# Designing a nanobody against a NATD1-like protein

The nanobody in this study covers a mixed surface of strands, loops and helix on the NATD1-like protein from Thoracicalcarea. This patch sets acidic side chains beside nonpolar ones, so a binder has to accommodate both charge and shape. All structures and outcomes here come from computational prediction, and none has been measured in an experiment.

Target sequence: MLTRAAARAGRGQIQQSLMSSAASDLSERQQLTVKHDLDSCELLIEMPGSDAKAYLQYDHGPDGVVDLQHTVVPESFRGKGVAKILAKAAFDYVVEQDLKMKLSCWYLQKYIKDNPSSEHVARVVE

Starting nanobody: DVQLVESGGGLVQPGGSLRLSCAASESIVSLYPMAWYRQGPGEQRELVAVILIKGTTEYADSVKGRFTISRDNAKNMVYLLMSNLRPEDTAVYYCNRIRKGPWGQGTQVTVSS

Computed backbone of the complex, before any changes:
Amino acid sequence: MLTRAAARAGRGQIQQSLMSSAASDLSERQQLTVKHDLDSCELLIEMPGSDAKAYLQYDHGPDGVVDLQHTVVPESFRGKGVAKILAKAAFDYVVEQDLKMKLSCWYLQKYIKDNPSSEHVARVVE
Amino acid sequence: DVQLVESGGGLVQPGGSLRLSCAASESIVSLYPMAWYRQGPGEQRELVAVILIKGTTEYADSVKGRFTISRDNAKNMVYLLMSNLRPEDTAVYYCNRIRKGPWGQGTQVTVSS
């Protein structure tokens, strides 16, 4: 488990629907919706019937660099591939906005090493 | 260090329109997501609209279809076109980069008969 999470909600929050994985398996993890809370700078997954959430916290820095800071997955989410879903969503956001990224989160450093993609790797900065 | 000056507010009847402007003292509008927030009486400041660096826009559900955020990168300006205004839109409106300070003074929008 990476860290524990607390439920968060913001007034007037803006969210994006989960994009389905391209040609990936139709496993339990594809039933999880990734929401993008732009105001709090979080990508998050909520479980139906629970106030717990998993999230990835980031911050927009200068010069088009996004600092991907923390990935937090509660124990109740363990074993569902949630951290991988959040990581992919974060990297896809960076690519979609044509940004660069700093991987302050150790899980994301591991993720990109284990799941290299030329477009993601090319956007990593120190 | 960054100064933000909001303008264009005023008193308007329900169903009316206003265009808000935001001037930034530094060239930040092309480098950060920019947003409009509002704060009604006794309420917390809430996000209304966002324009992302590549130009994608997102809106709070309460204003979708009525408000349009835009920007002029060359003039370092952000705008909010508000249409079909309702009394519930009454608030002080602020612009800023997401999760950054400091805040400007805001511009008052009052929707009333």

Residues are numbered sequentially along each chain, not by an antibody scheme. At the start, the binder's CDR1 loop lies against target H60, G61 and P62, and CDR2 meets L38, Q97 and L99. CDR3 covers L38 to C41 and reaches D59 and H60. Each mutant is made from the best design so far, called the working design, and is compared with it.

## 1. V50E

Binder V50, in CDR2, rests against target L38. With glutamate in its place, the mutant scores far below the starting design and is dropped.

No reliable binding pose emerges, so there are no new contacts to read. A likely reason is the cost of stripping water from a charged group next to a leucine, perhaps compounded by repulsion from target D39.

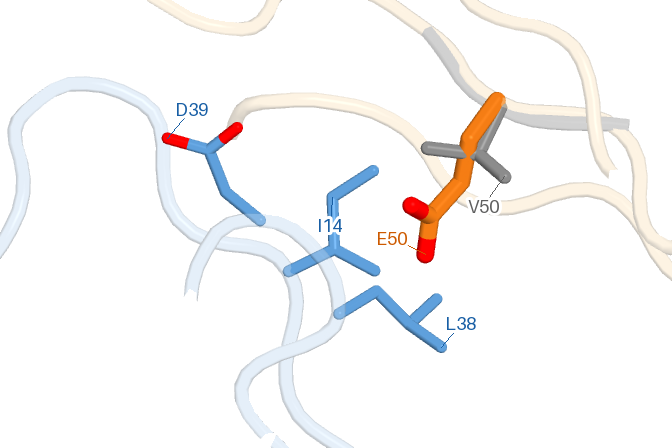
V50E laid onto the earlier pose near target I14, L38 and D39, with the old side chain gray, the new one orange and target residues blue. Dashes in these pictures mark polar contacts in a single prediction; the text follows the consensus of the predictions, so the two can differ.

## 2. V50I and L52F

Both edits enlarge nonpolar CDR2 side chains: V50 touches target L38, and L52 touches L38 and Q97. The modelled interface improves, and this mutant becomes the working design.

I50 and F52 keep those partners. Elsewhere, binder L31 gains a backbone hydrogen bond with target D63, while binder I53 loses its packing against L99. The larger side chains probably cover L38 more fully, although this mutant cannot separate their contributions.

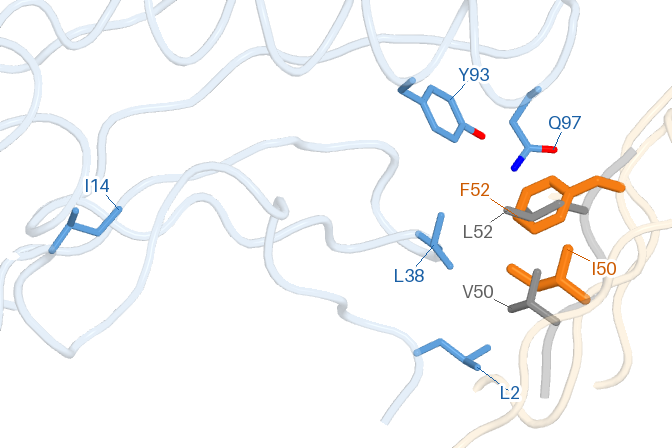
V50I and L52F, with target residues including L38, Y93 and Q97.

## 3. T56S

In CDR2, T56 forms a hydrogen bond to target Q97. Serine keeps the hydroxyl and removes a methyl group. The mutant scores below the working design, so T56 stays.

S56 still bonds to Q97, and binder L31, I53 and K54 gain packing on target D63, L99 and E96, respectively. These contacts do not explain the decline. Threonine's branch may help hold the hydroxyl in position.

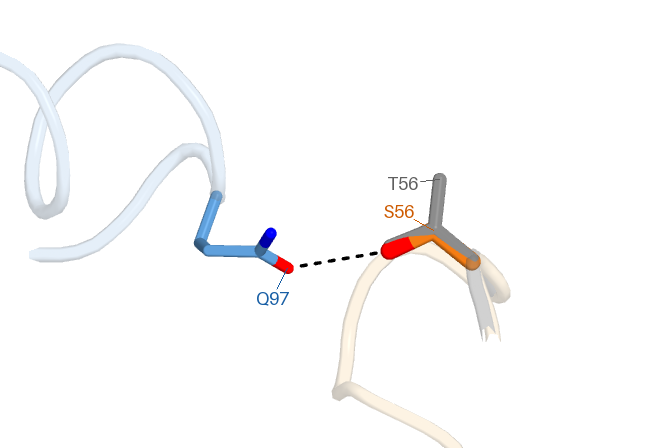
T56S beside target Q97, with the old binder laid onto the new pose.

## 4. L31S

The backbone of CDR1 residue L31 is hydrogen-bonded to that of target D63. Exchanging leucine for the small, polar serine improves the modelled interface, and the edit is carried forward.

S31 makes backbone bonds with both D63 and G64 and adds a further hydrogen bond to D63. Its neighbour Y32 now also lies against target H60. Serine plausibly suits this acidic loop because it lets the backbones approach closely and offers a hydrogen bond donor.

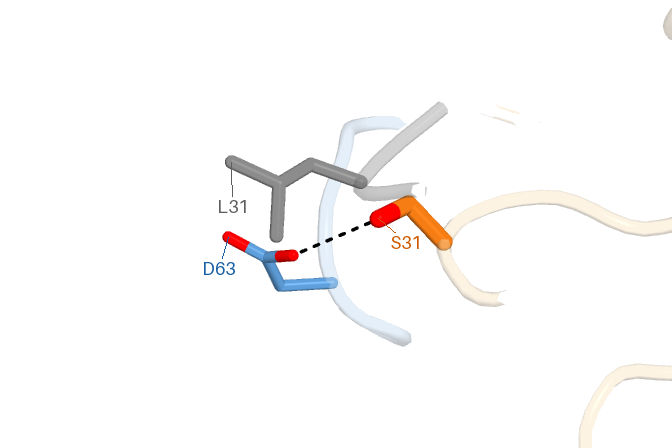
L31S next to target D63.

## 5. S31G and Y32G

These edits remove adjacent CDR1 side chains. S31 bonds with target D63 and G64, while Y32 lies along H60, G61 and P62. The modelled interface deteriorates sharply, and neither edit is kept.

The binder can no longer be placed with confidence. Lost packing and a more flexible loop are both reasonable explanations, but the paired edits leave each one's share unclear.

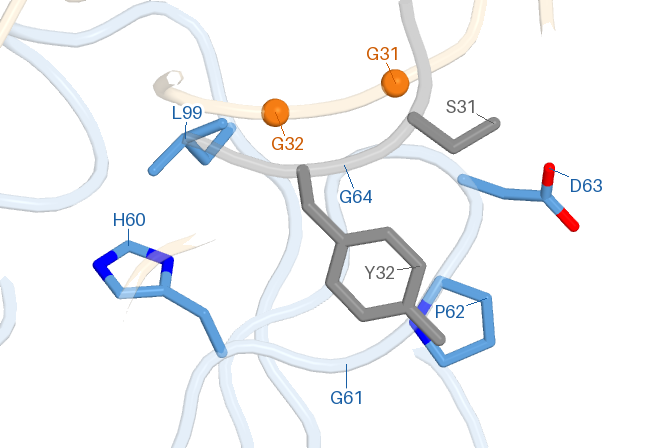
S31G and Y32G, with target H60 to G64 and L99.

## 6. I53V

CDR2 residue I53 only grazes target G64 and L99. Shortened to valine, it gives a mutant that scores below the working design, which keeps isoleucine.

The pose shifts, with V53 settling against G64 and binder I98 against target H60. New contacts need not mean a better fit: the longer side chain may support a more favorable orientation of the whole binder.

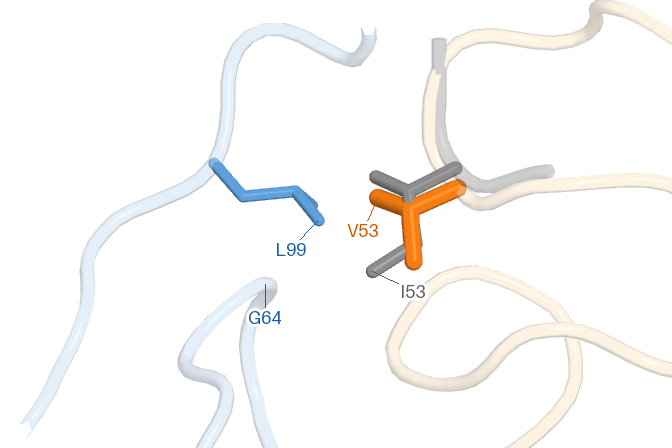
I53V near target G64 and L99.

## 7. F52L

In the working design, F52 contacts target L38, Y93 and Q97. This edit restores the starting leucine while leaving I50 in place. The modelled interface deteriorates, so F52 is retained.

L52 reaches L38 and Q97 but not Y93. The binder moves, and although its K54 gains contacts with target Q97 and D98, S31 loses its hydrogen bonds to D63 and G64. The aromatic ring appears to help in its own right, perhaps by setting a pose that also suits CDR1.

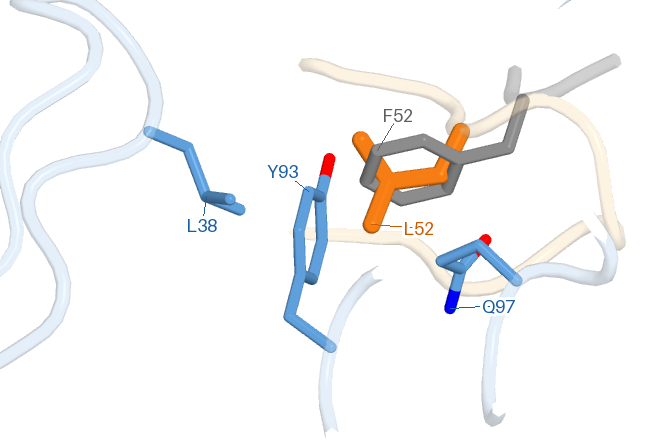
F52L among target L38, Y93 and Q97.

## 8. Y32G

This edit removes the CDR1 ring that covers target H60, G61 and P62, with S31 left intact. The mutant scores far below the working design and is discarded.

The prediction yields no dependable pose. Y32G alone is therefore enough to cause the kind of loss seen in mutant 5. Tyrosine probably provides a broad face for this stretch of the target, whereas glycine offers no side chain and loosens the loop.

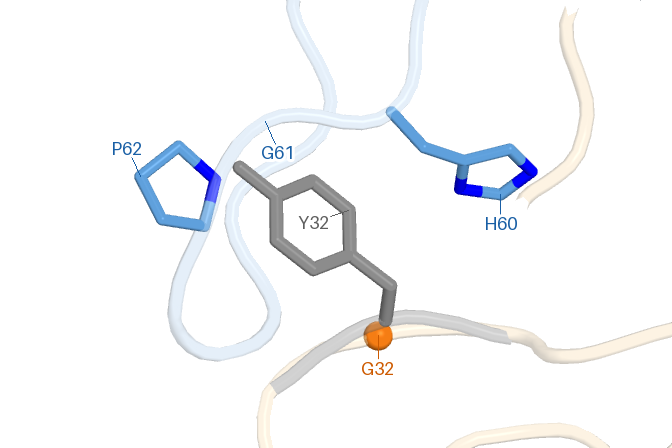
Y32G laid onto the earlier pose, beside target H60, G61 and P62.

## 9. I98R

CDR3 residue I98 sits against target D39, and arginine brings a positive charge toward that aspartate. The modelled interface deteriorates greatly, and I98 remains.

The mutant's placement is too uncertain to assign contacts. Opposite charges help only when geometry lets them meet, and the long arginine may not fit a space suited to a compact, nonpolar side chain.

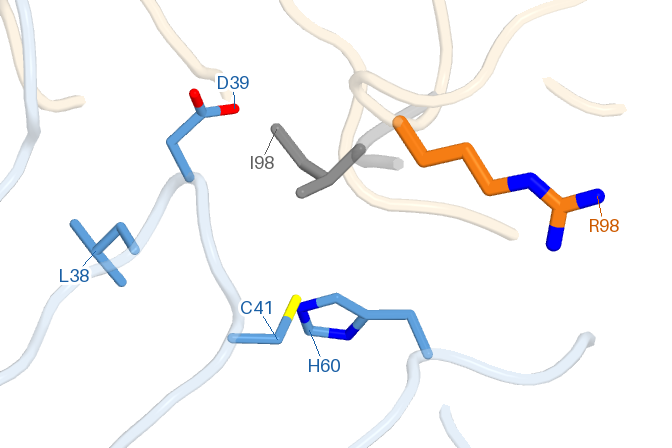
I98R laid onto the earlier pose, with target L38, D39, C41 and H60.

## 10. S31I and I53V

Binder S31 hydrogen-bonds with target D63 and G64, and I53 lightly brushes G64 and L99. With both replaced, the mutant scores far below the working design and is set aside.

In the shifted pose, I31 rests on D63 without the hydrogen bonds, and V53 hardly reaches L99. I53V alone causes a smaller decline, which suggests that a bulky, nonpolar residue at position 31 adds to the loss.

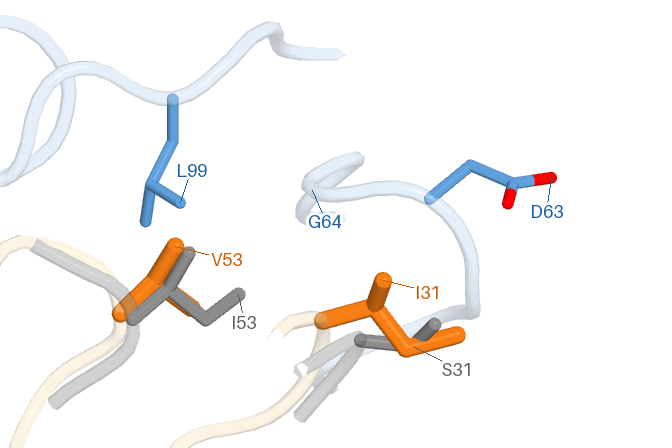
S31I and I53V, with target D63, G64 and L99.

## 11. F52P

Proline replaces the CDR2 phenylalanine that spans target L38, Y93 and Q97. The result scores below the working design, and the edit is not kept.

P52 makes only marginal contact with Q97. As the pose changes, binder I50 meets target D39, and I53 and K54 form backbone hydrogen bonds to Q97, but S31 loses its bonds to D63 and G64. As with leucine, removing the aromatic ring seems to cost both local packing and the alignment of CDR1.

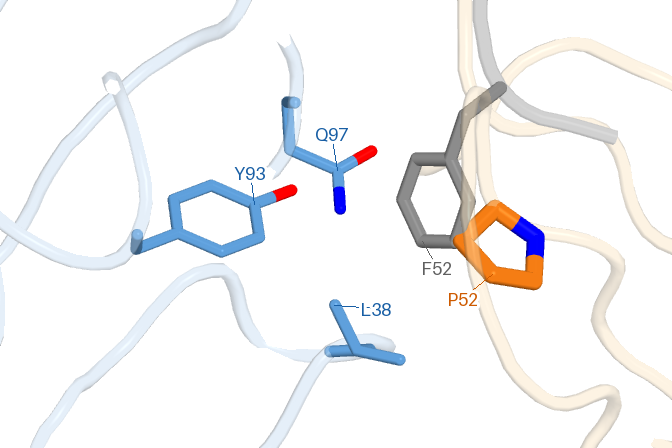
F52P beside target L38, Y93 and Q97.

## 12. F52L and T56N

Both CDR2 positions face target Q97: T56 bonds to it, and F52 lies against it as well as L38 and Y93. The modelled interface deteriorates, leaving the working design as it is.

N56 preserves the hydrogen bond, while L52 lacks the Y93 contact. The binder shifts, gaining Y37 packing on target D39 and backbone bonds from I53 and K54 to Q97, and again losing the S31 bonds. This resembles F52L alone, so asparagine shows no sign of compensating.

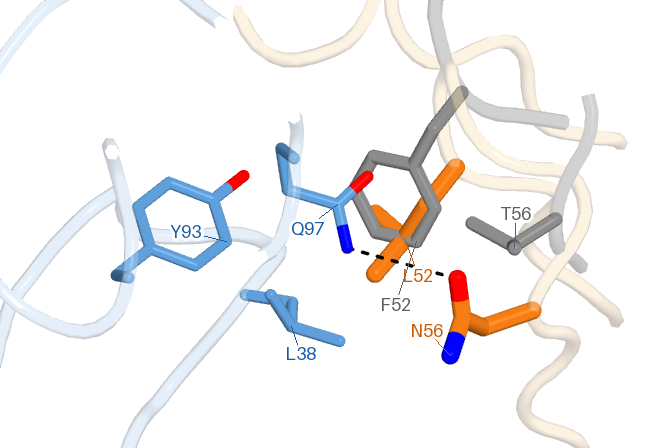
F52L and T56N, with target L38, Y93 and Q97.

## 13. G101S

G101, in CDR3, has no persistent contact with the target. The serine mutant scores above the working design and takes its place.

S101 has no lasting target partner either, so contacts do not account for the gain. One possibility is that serine, being less flexible than glycine, steadies the loop that carries binder I98, R99 and K100.

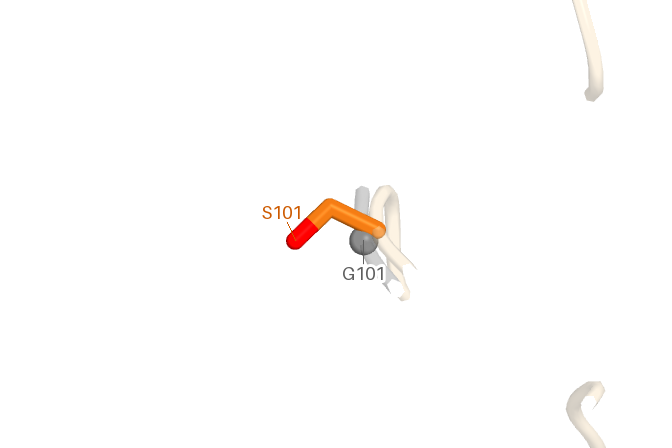
G101S, with no target residue close enough to be drawn.

## 14. I50Y

Binder I50 leans on target L38, and this edit puts a larger, aromatic side chain there. The mutant scores about level with the working design, which keeps I50.

Y50 still contacts L38, but the pose moves and binder T56 loses its hydrogen bond to Q97. Considered alongside valine and glutamate, this suggests that position 50 accepts a range of sizes as long as it offers L38 a nonpolar surface.

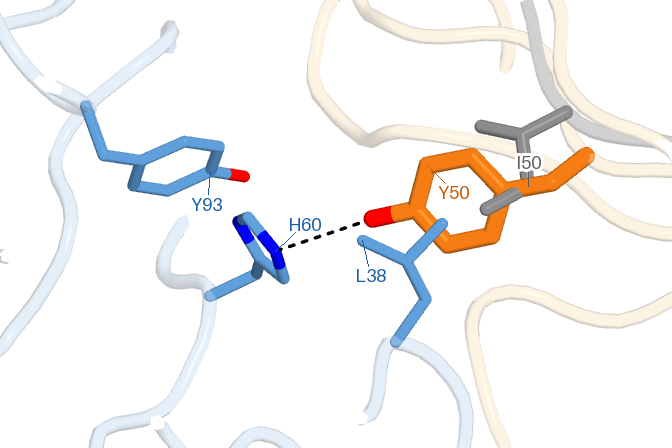
I50Y near target L38, H60 and Y93.

## 15. P33L

In CDR1, P33 lies against target H60. With leucine there, the modelled interface deteriorates, so proline stays.

L33 also touches H60, but the neighbouring Y32 no longer does. Proline's compact ring and restricted backbone may shape the loop so that both residues can reach the histidine.

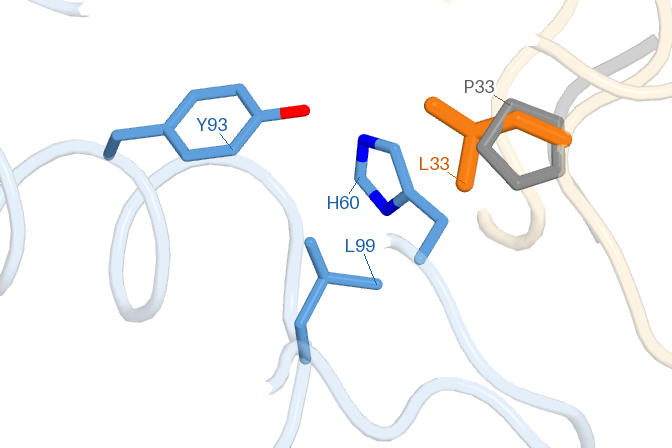
P33L with target H60, Y93 and L99.

## 16. I98N

The CDR3 isoleucine that contacts target D39 becomes asparagine, which is similar in size but polar. This mutant scores far below the working design and is not adopted.

N98 only skims target L38, C41, D59 and H60. Binder L47 gains a backbone hydrogen bond to D39, but Y37 loses its bond to D39, Y32 its contact with H60, and I50 its contact with L38. Since arginine also fares poorly, nonpolar packing at position 98 probably supports the surrounding interface.

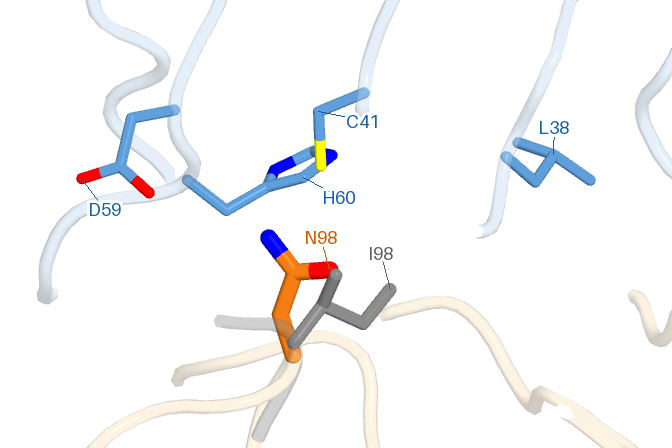
I98N with target L38, C41, D59 and H60, the old binder laid onto the new pose.

## The final design and what the target favors

The best design is mutant 13, which carries L31S, V50I, L52F and G101S. It scores far above the start, and its interface is predicted with confidence.

Final sequence: DVQLVESGGGLVQPGGSLRLSCAASESIVSSYPMAWYRQGPGEQRELVAIIFIKGTTEYADSVKGRFTISRDNAKNMVYLLMSNLRPEDTAVYYCNRIRKSPWGQGTQVTVSS

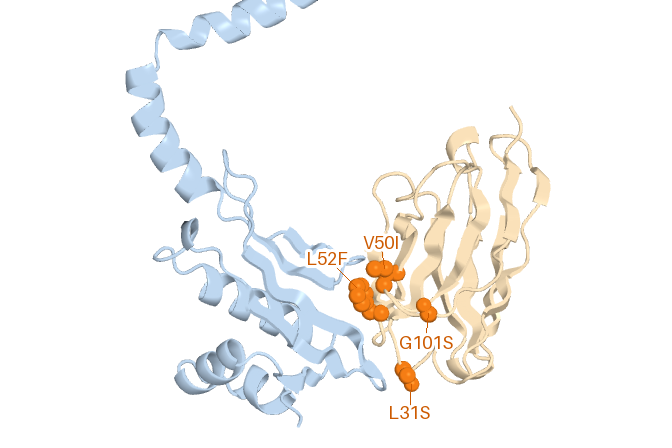
The whole final complex, with the target pale blue, the binder pale orange and the side chains that differ from the start as orange spheres.

In CDR1, the predictions favor a small hydrogen-bonding residue at position 31 for target D63 and G64, tyrosine at 32 across H60 to P62, and proline at 33. In CDR2, they favor a nonpolar surface at 50 against target L38 and an aromatic ring at 52 spanning L38, Y93 and Q97, supported by I53 and T56.

In CDR3, they favor isoleucine at 98, despite its acidic partner, and serine over glycine at 101. Other modelled contacts are untested by edits: binder Y37 bonds to target D39, R99 lies along D39 to C41, and K100 forms a salt bridge with D59.

The predictions argue most strongly against glutamate at 50, glycine at 32, and arginine or asparagine at 98. They also disfavor nonpolar bulk at 31 and loss of the aromatic ring at 52, even when the shifted binder picks up contacts elsewhere.